# Fitting an antibody to a surface of lysines and arginines

A patch rich in lysine and arginine poses a chemical puzzle. Each side chain carries a positive charge on a flexible, greasy stem, and water already satisfies the tip well. An antibody has to offer something better while accommodating the glutamates scattered nearby.

Our target is an archaeal periplasmic divalent cation tolerance protein, and the binder is an antibody Fv. All structures and binding outcomes here are computed predictions, not measurements.

Target sequence: MIIVYTTCSSRKEAEKISMSLLRKKLAGCCNVFPVASAYLWKGKIEKAKEHSIIIKTSGKNFSAVEREIKRLNSYKIPCIEGWDVAHAEHNYASWFDRELKGAGKGREATGNRWKK

Starting design: VH: QVQLQQSDAELVKPGASVKISCKASGYTFANYRMHWAKQKPEQGLEWIGYIFAYNGDTKYNEKFKGKATLTADKSSSTAYMQLNSLTSEDSAVYFCKRGPDDHWGQGTTLTVSS VL: DIQMTQSPASLSVSVGETVTITCRASENIIGDLAWYQQKQGKSPQLLVYAADFLDDGVPSRFSGSGSGTQYSLKINSLQSEDFGSYYCQHDLNYPETFGGGTRLEIK

Co-folded model of the target and the binder:
């Protein structure tokens, strides 16, 4: 499991990206939240109000997630960063893995309680 | 607040060209695509294309290649659409909009009349 | 190019009625669909994005639904200010085509 982090110019854009990733089963979970950004630009501190997405997915999906974010993000060079998840609660991790494998195995029902 | 202010209505002769402007404020103009759409009362809305103000990259609906030329001036935060070889079929209201689903200009009415 | 087929083309209804406008895409657009309301002489105003998200300030009597190639805008308990034209648009790829529109007239 990895987390992919990105920032967007608006809540609507972040929600569009999140729903696209979930509907395509490129992510199992997306968390959208407002952020107050501050950054260095040409020796000055610049500020912006943005929205961030925490995207929970598998490492194999990173390139597909990156392409989809680039397709939908209005920024020229969007922030797209991946982090390995060192620890996850085992029931959550198991549920998460099953949801993402459903994209390649959507034709297979494995039982009535495969989610936690 | 995001605002897109379009130029005034135009009355022009067939065969002429016109340049419609869309001045942006309330956001970083260079970081967004500016889209254009055409609306005729009987034909609804048509997407014309976009310009990415950062580098001038454009994408056009094939229907409008050769008819429309999209440009942008980063220093004035203004996008432009030039329409060439005007005919009565070009009489419409033209809108600029920032990205899909976001903000629209007020529209510019173009009337092509002999 | 993805074709958007919108129906009905026009509709006359009374205040308080429930209406449904439909939009069919020629191929799967994966929920990349918006609904707009347009009043006479004004620019389109966003109602719904990503198929089923209401834009800020849109009354809860509006709702979007659908998936794949079939999408709907529903207006519960129609109000007099709801008359006008309605358009769907996809933004899956370019060109970002619109539906033909639905003129909603208050009887």
């Amino acid at each position: 499991m990895i987390i992919v982090y990105t920032t967007c110019s608006s809540r609507k854009e972040a929600e569009k990206i999140s729903m696209s990733l979930l509907r395509k089963k490129l992510a199992g979970c997306c968390n959208v939240f407002p952020v107050a950004s501050a950054y260095l630009w040409k020796g000055k501190i610049e500020k912006a109000k943005e929205h961030s997405i925490i995207i929970k997915t598998s490492g194999k999906n990173f390139s597909a997630v990156e392409r989809e974010i680039k397709r939908l993000n209005s920024y020229k060079i969007p922030c797209i960063e991946g982090w390995d998840v060192a620890h996850a609660e085992h029931n959550y991790a198991s549920w998460f893995d099953r949801e993402l494998k459903g994209a390649g195995k959507g034709r297979e029902a494995t039982g009535n309680r495969w989610k936690k | 607040q995001v605002q897109l202010q379009q130029s005034d209505a135009e009355l022009v002769k067939p065969g002429a060209s016109v340049k419609i402007s869309c001045k942006a404020s309330g956001y970083t103009f260079a970081n967004y695509r500016m889209h254009w759409a055409k609306q005729k009362p009987e034909q609804g809305l048509e997407w014309i294309g976009y310009i990415f103000a950062y580098n001038g990259d454009t994408k056009y609906n094939e229907k409008f290649k050769g008819k429309a030329t999209l440009t942008a001036d980063k220093s004035s935060s203004t996008a432009y659409m030039q329409l060439n070889s005007l005919t009565s079929e070009d009489s419409a209201v033209y809108f600029c909009k920032r990205g899909p689903d976001d903000h629209w200009g007020q529209g510019t009415t173009l009337t092509v009349s002999s | 190019d993805i074709q958007m087929t919108q129906s009905p083309a026009s509709l006359s209804v009374s205040v308080g009625e429930t209406v449904t406008i439909t939009c069919r895409a020629s191929e799967n657009i994966i929920g990349d669909l918006a609904w707009y309301q347009q009043k006479q002489g004004k620019s389109p105003q966003l109602l719904v994005y990503a198929a089923d998200f209401l834009d800020d300030g849109v009354p809860s009597r509006f709702s979007g639904s659908g998936s794949g190639t079939q999408y709907s805008l529903k207006i519960n308990s129609l109000q007099s200010e709801d008359f006008g034209s309605y358009y769907c648009q996809h933004d899956l790829n370019y060109p970002e085509t619109f539906g033909g529109g639905t003129r909603l007239e208050i009887k």

Numbering runs sequentially along each chain. Binder residues are labelled VH or VL, and all others belong to the target. A script chooses the substitutions, making each candidate from the best design so far, called the parent.

## 1. VH Tyr54Asn

VH Tyr54, in CDR-H2, lies against target Lys76 and hydrogen-bonds to it. For binding to the target, Tyr54Asn is predicted to be detrimental, so the parent stays.

The candidate has no reliable modelled pose, leaving its contacts unknown. Plausibly, a small amide cannot replace the ring's support for the lysine stem.

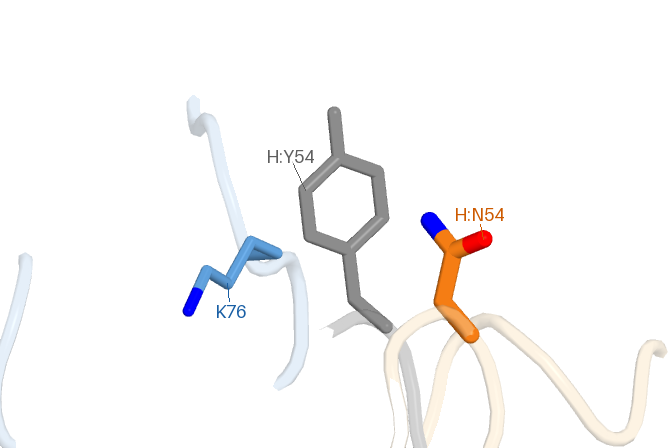
VH Tyr54Asn beside target Lys76, with the old side chain in gray, the new one in orange and target residues in blue. These views use one predicted model apiece and draw its polar contacts as dashes; the text goes by what most predictions agree on, which may be fewer bonds.

## 2. VL Ile30Tyr

VL Ile30, in CDR-L1, rests on target Arg23 and Lys24. Relative to the parent, Ile30Tyr is predicted to bind better, and it is carried forward.

Tyrosine covers the same pair, and VL Asp32 gains a salt bridge to Lys24. A broad aromatic face may suit these long cationic side chains better than a branched aliphatic group does.

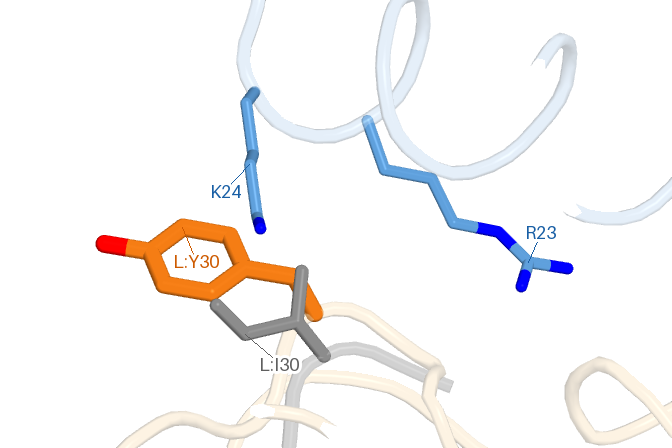
VL Ile30Tyr with target Arg23 and Lys24.

## 3. VH Tyr32His

VH Tyr32, in CDR-H1, hydrogen-bonds to target Ser9 and leans on Ser74. Once Tyr32His is introduced, predicted binding is about the same, and the parent stays.

Histidine keeps the Ser74 contact but drops the bond to Ser9, suggesting that this bond contributes little.

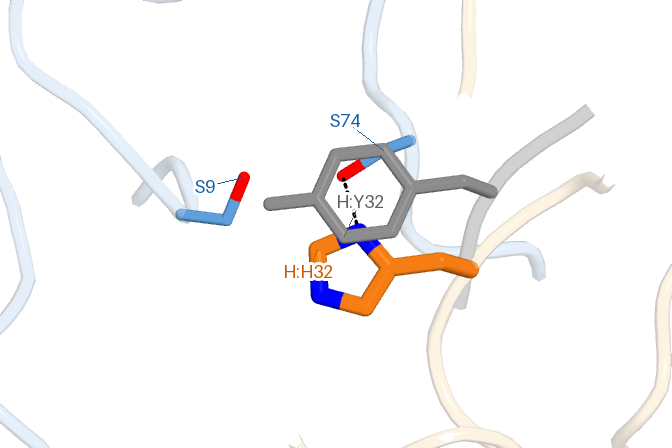
VH Tyr32His with target Ser9 and Ser74.

## 4. VH Asn55Asp

VH Asn55, in CDR-H2, only grazes target Lys76. If we introduce Asn55Asp, we see much tighter predicted binding. This becomes the parent.

Aspartate settles against Lys76 and forms a salt bridge. Since the two side chains are nearly the same shape, the added negative charge is the likely source of the gain.

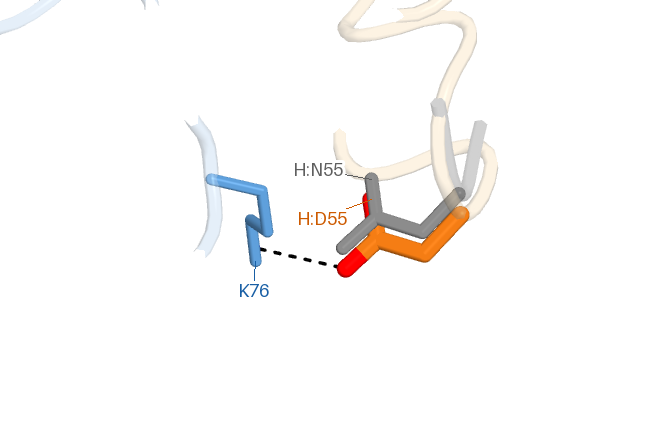
VH Asn55Asp with target Lys76.

## 5. VL Asp32Asn

VL Asp32, in CDR-L1, forms salt bridges with target Lys24 and Arg71 but also sits close to Glu68. The computed verdict on Asp32Asn is beneficial, and we keep it.

Asparagine hydrogen-bonds to Ser20 and Arg71, while VH Asp101 gains a salt bridge to Lys16. Relief from Glu68's repulsion, together with that shift, may outweigh the lost ion pairs. A carboxylate's whole neighbourhood needs considering.

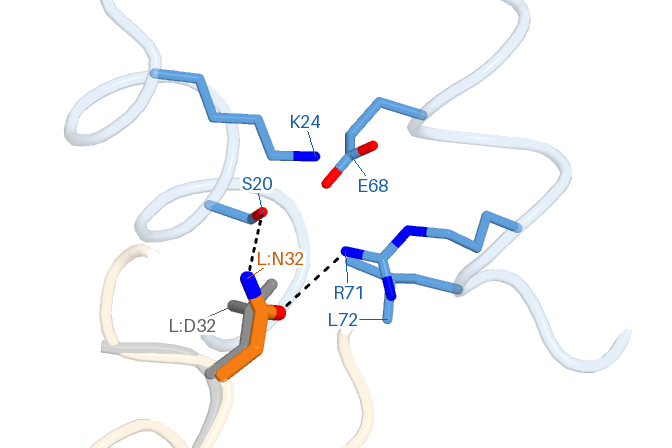
VL Asp32Asn among target Ser20, Lys24, Glu68, Arg71 and Leu72.

## 6. VH Tyr32His

In the updated parent, VH Tyr32 still contacts target Ser9 and Ser74. For binding, Tyr32His is predicted to be neutral, so tyrosine stays.

As before, histidine retains only the Ser74 contact. The intervening substitutions do not seem to have made the Ser9 bond more important.

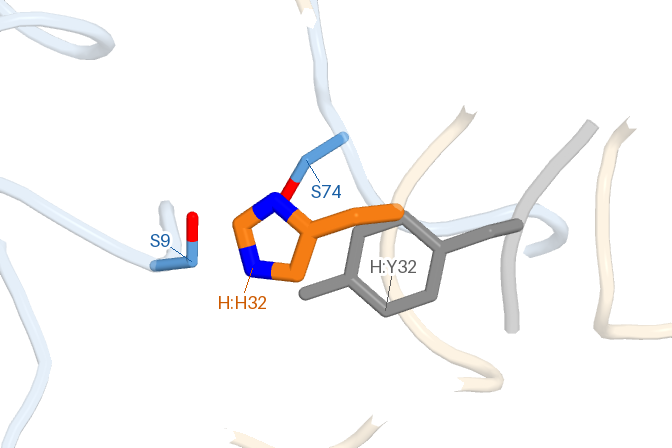
VH Tyr32His in the updated parent, with target Ser9 and Ser74.

## 7. VH Arg33Thr + VL Asp55Thr + VL Leu92Ile

VH Arg33 hydrogen-bonds to the backbone of target Asn73, VL Asp55 pairs with Lys12, and the backbone of VL Leu92 bonds to Arg71. Relative to the parent, this candidate is predicted to bind far worse, and it is dropped.

Neither threonine holds a steady target contact, while isoleucine preserves the backbone bond. Losing two polar anchors is a plausible cause, but the three substitutions cannot be judged separately.

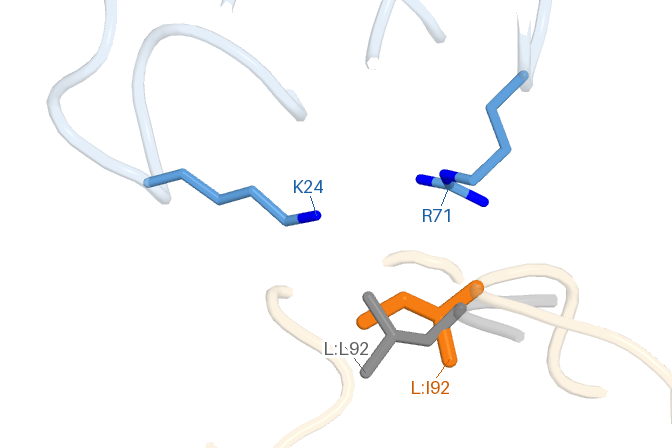
VL Leu92Ile with target Lys24 and Arg71.

## 8. VH Tyr32Asp

VH Tyr32 offers a hydrogen bond to target Ser9 and a ring to Ser74. Once Tyr32Asp is introduced, the binder is expected to be about as tight as before. The parent stays.

Aspartate merely brushes Ser9, Ser74 and Tyr75, but neighbouring VH Arg33 gains hydrogen bonds to the target backbone, which may compensate. Even the ring appears dispensable here.

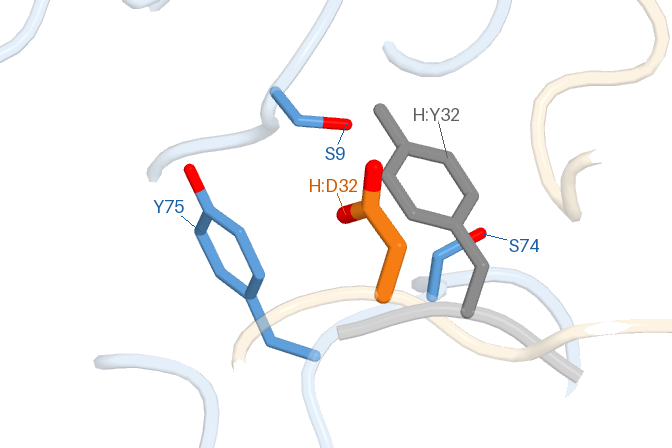
VH Tyr32Asp with target Ser9, Ser74 and Tyr75.

## 9. VL Tyr49Asp

VL Tyr49, a framework residue, hydrogen-bonds to target Arg11 and Glu15 and lies across Lys12 and Lys16. If we introduce Tyr49Asp, we see much looser predicted binding, and the candidate is discarded.

Aspartate forms a salt bridge with Lys16 but loses the other three partners. One ion pair apparently cannot replace a ring spanning this stretch of helix.

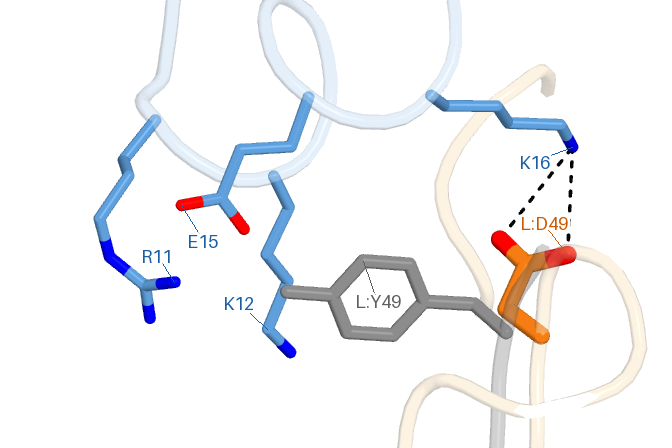
VL Tyr49Asp with target Arg11, Lys12, Glu15 and Lys16.

## 10. VL Tyr49Gln

The parent's VL Tyr49 reaches target Arg11, Lys12, Glu15 and Lys16. The computed verdict on Tyr49Gln is detrimental, so tyrosine remains.

Glutamine touches only Lys12, hydrogen-bonding to its backbone, and nearby VL Leu46 and VL Ala50 lose their lysine contacts. Since a neutral side chain also falls short, lost surface coverage looks like part of the problem.

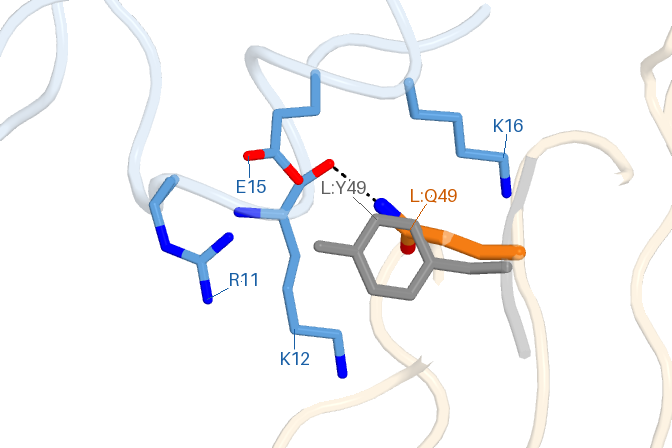
VL Tyr49Gln with target Arg11, Lys12, Glu15 and Lys16.

## 11. VH Phe52His + VL Asp52Glu + VL Leu92Glu

VH Phe52 rests on target Tyr75 and Lys76, VL Asp52 pairs with Arg23, and VL Leu92 bonds to Arg71 through its backbone. For binding, the combination is predicted to be beneficial, and it becomes the parent.

VH His52 stays against Lys76 and hydrogen-bonds to the backbone of Ser74 and Lys76. VL Glu52 preserves the Arg23 salt bridge. VL Glu92 keeps the backbone bond and adds salt bridges to Lys24 and Arg71, the pair given up in candidate 5, though it too lies near Glu68. The added polar contacts may explain the gain, but no single substitution can take the credit.

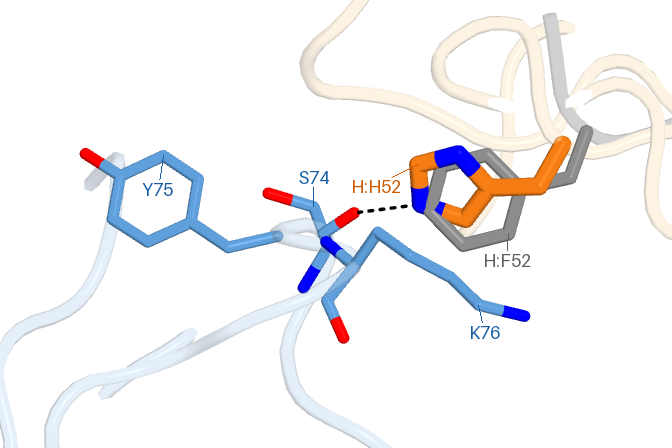
VH Phe52His with target Ser74, Tyr75 and Lys76.

## 12. VH Asp101Thr

VH Asp101, in CDR-H3, sits against target Lys16 in a salt bridge. Relative to the parent, Asp101Thr is expected to bind about the same, and it is not adopted.

Threonine makes no lasting contact with the target. The loss may be cheap because VL Asp91 also pairs with Lys16.

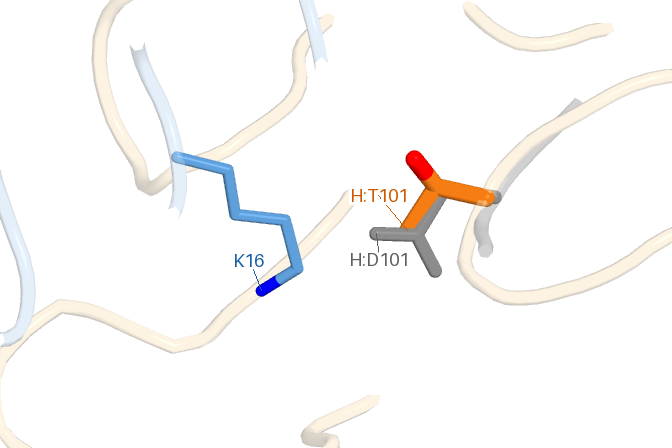
VH Asp101Thr with target Lys16.

## 13. VL Phe53Trp

VL Phe53, in CDR-L2, covers target Glu15 and Met19. Once Phe53Trp is introduced, the binder is predicted to be neither clearly tighter nor weaker. Phenylalanine stays.

Tryptophan covers the same two residues, so its extra ring seems to find little more to do.

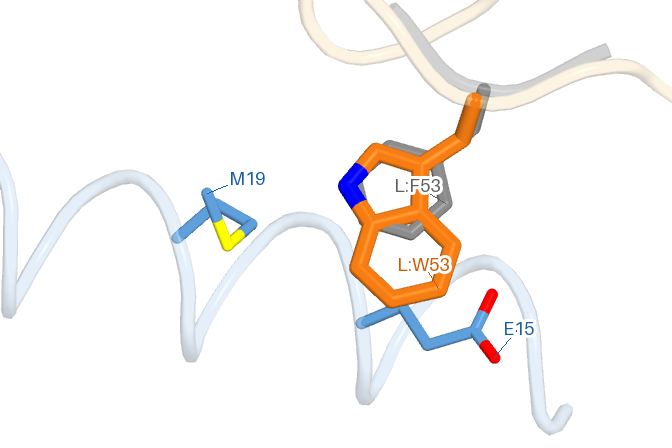
VL Phe53Trp with target Glu15 and Met19.

## 14. VL Tyr49Trp

VL Tyr49 bonds to target Arg11 and Glu15 while covering Lys12 and Lys16. If we introduce Tyr49Trp, predicted binding holds roughly steady, and the parent stays.

Tryptophan gives up both hydrogen bonds but spreads over Lys12, Glu15 and Lys16. Compared with aspartate and glutamine, this suggests that a broad aromatic surface matters more here than the hydroxyl.

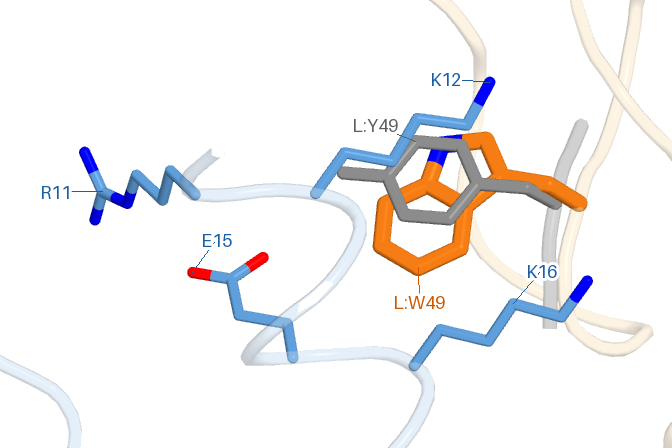
VL Tyr49Trp with target Arg11, Lys12, Glu15 and Lys16.

## 15. VL Gly31Tyr

VL Gly31, in CDR-L1, hydrogen-bonds through its backbone to target Arg23. The computed verdict on Gly31Tyr is detrimental, so glycine stays.

The new ring lies against Arg23, but the backbone bond disappears. VL Tyr30 also loses Arg23, and VL Asn32 loses Ser20. The bulk probably disturbs a closely fitted loop.

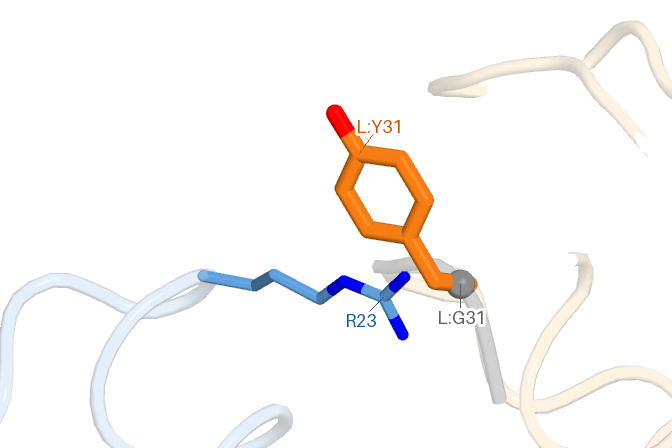
VL Gly31Tyr with target Arg23.

## What this target wants

The best design is candidate 11, carrying VH Phe52His + Asn55Asp and VL Ile30Tyr + Asp32Asn + Asp52Glu + Leu92Glu. Its modelled interface is confident, and it is predicted to bind far better than the start.

Final design: VH: QVQLQQSDAELVKPGASVKISCKASGYTFANYRMHWAKQKPEQGLEWIGYIHAYDGDTKYNEKFKGKATLTADKSSSTAYMQLNSLTSEDSAVYFCKRGPDDHWGQGTTLTVSS VL: DIQMTQSPASLSVSVGETVTITCRASENIYGNLAWYQQKQGKSPQLLVYAAEFLDDGVPSRFSGSGSGTQYSLKINSLQSEDFGSYYCQHDENYPETFGGGTRLEIK

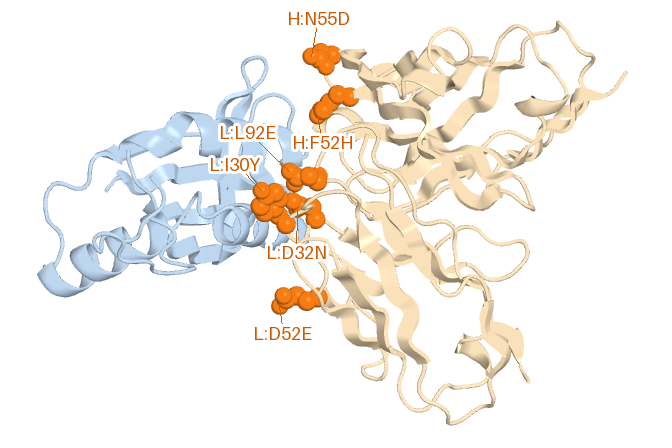
The final complex, with the target in pale blue, the binder in pale orange and side chains that differ from the start as orange spheres.

The predictions favor aromatic rings against the target's long basic side chains: VH Tyr54 at Lys76, VL Tyr30 at Arg23 and Lys24, and tyrosine or tryptophan at VL position 49 across Lys12 and Lys16. They also favor well-placed carboxylates, most clearly VH Asp55 at Lys76, with a neutral amide at VL position 32 near Glu68.

VH His52, VL Glu52 and VL Glu92 are supported as a group. VH Arg33 and VL Asp55 look worth preserving, although they were only replaced together. VH positions 32 and 101 and VL position 53 tolerate the alternatives tried.

The predictions argue against trading the rings at VH position 54 or VL position 49 for small polar groups, crowding VL Gly31, or assuming that every salt bridge pays its way.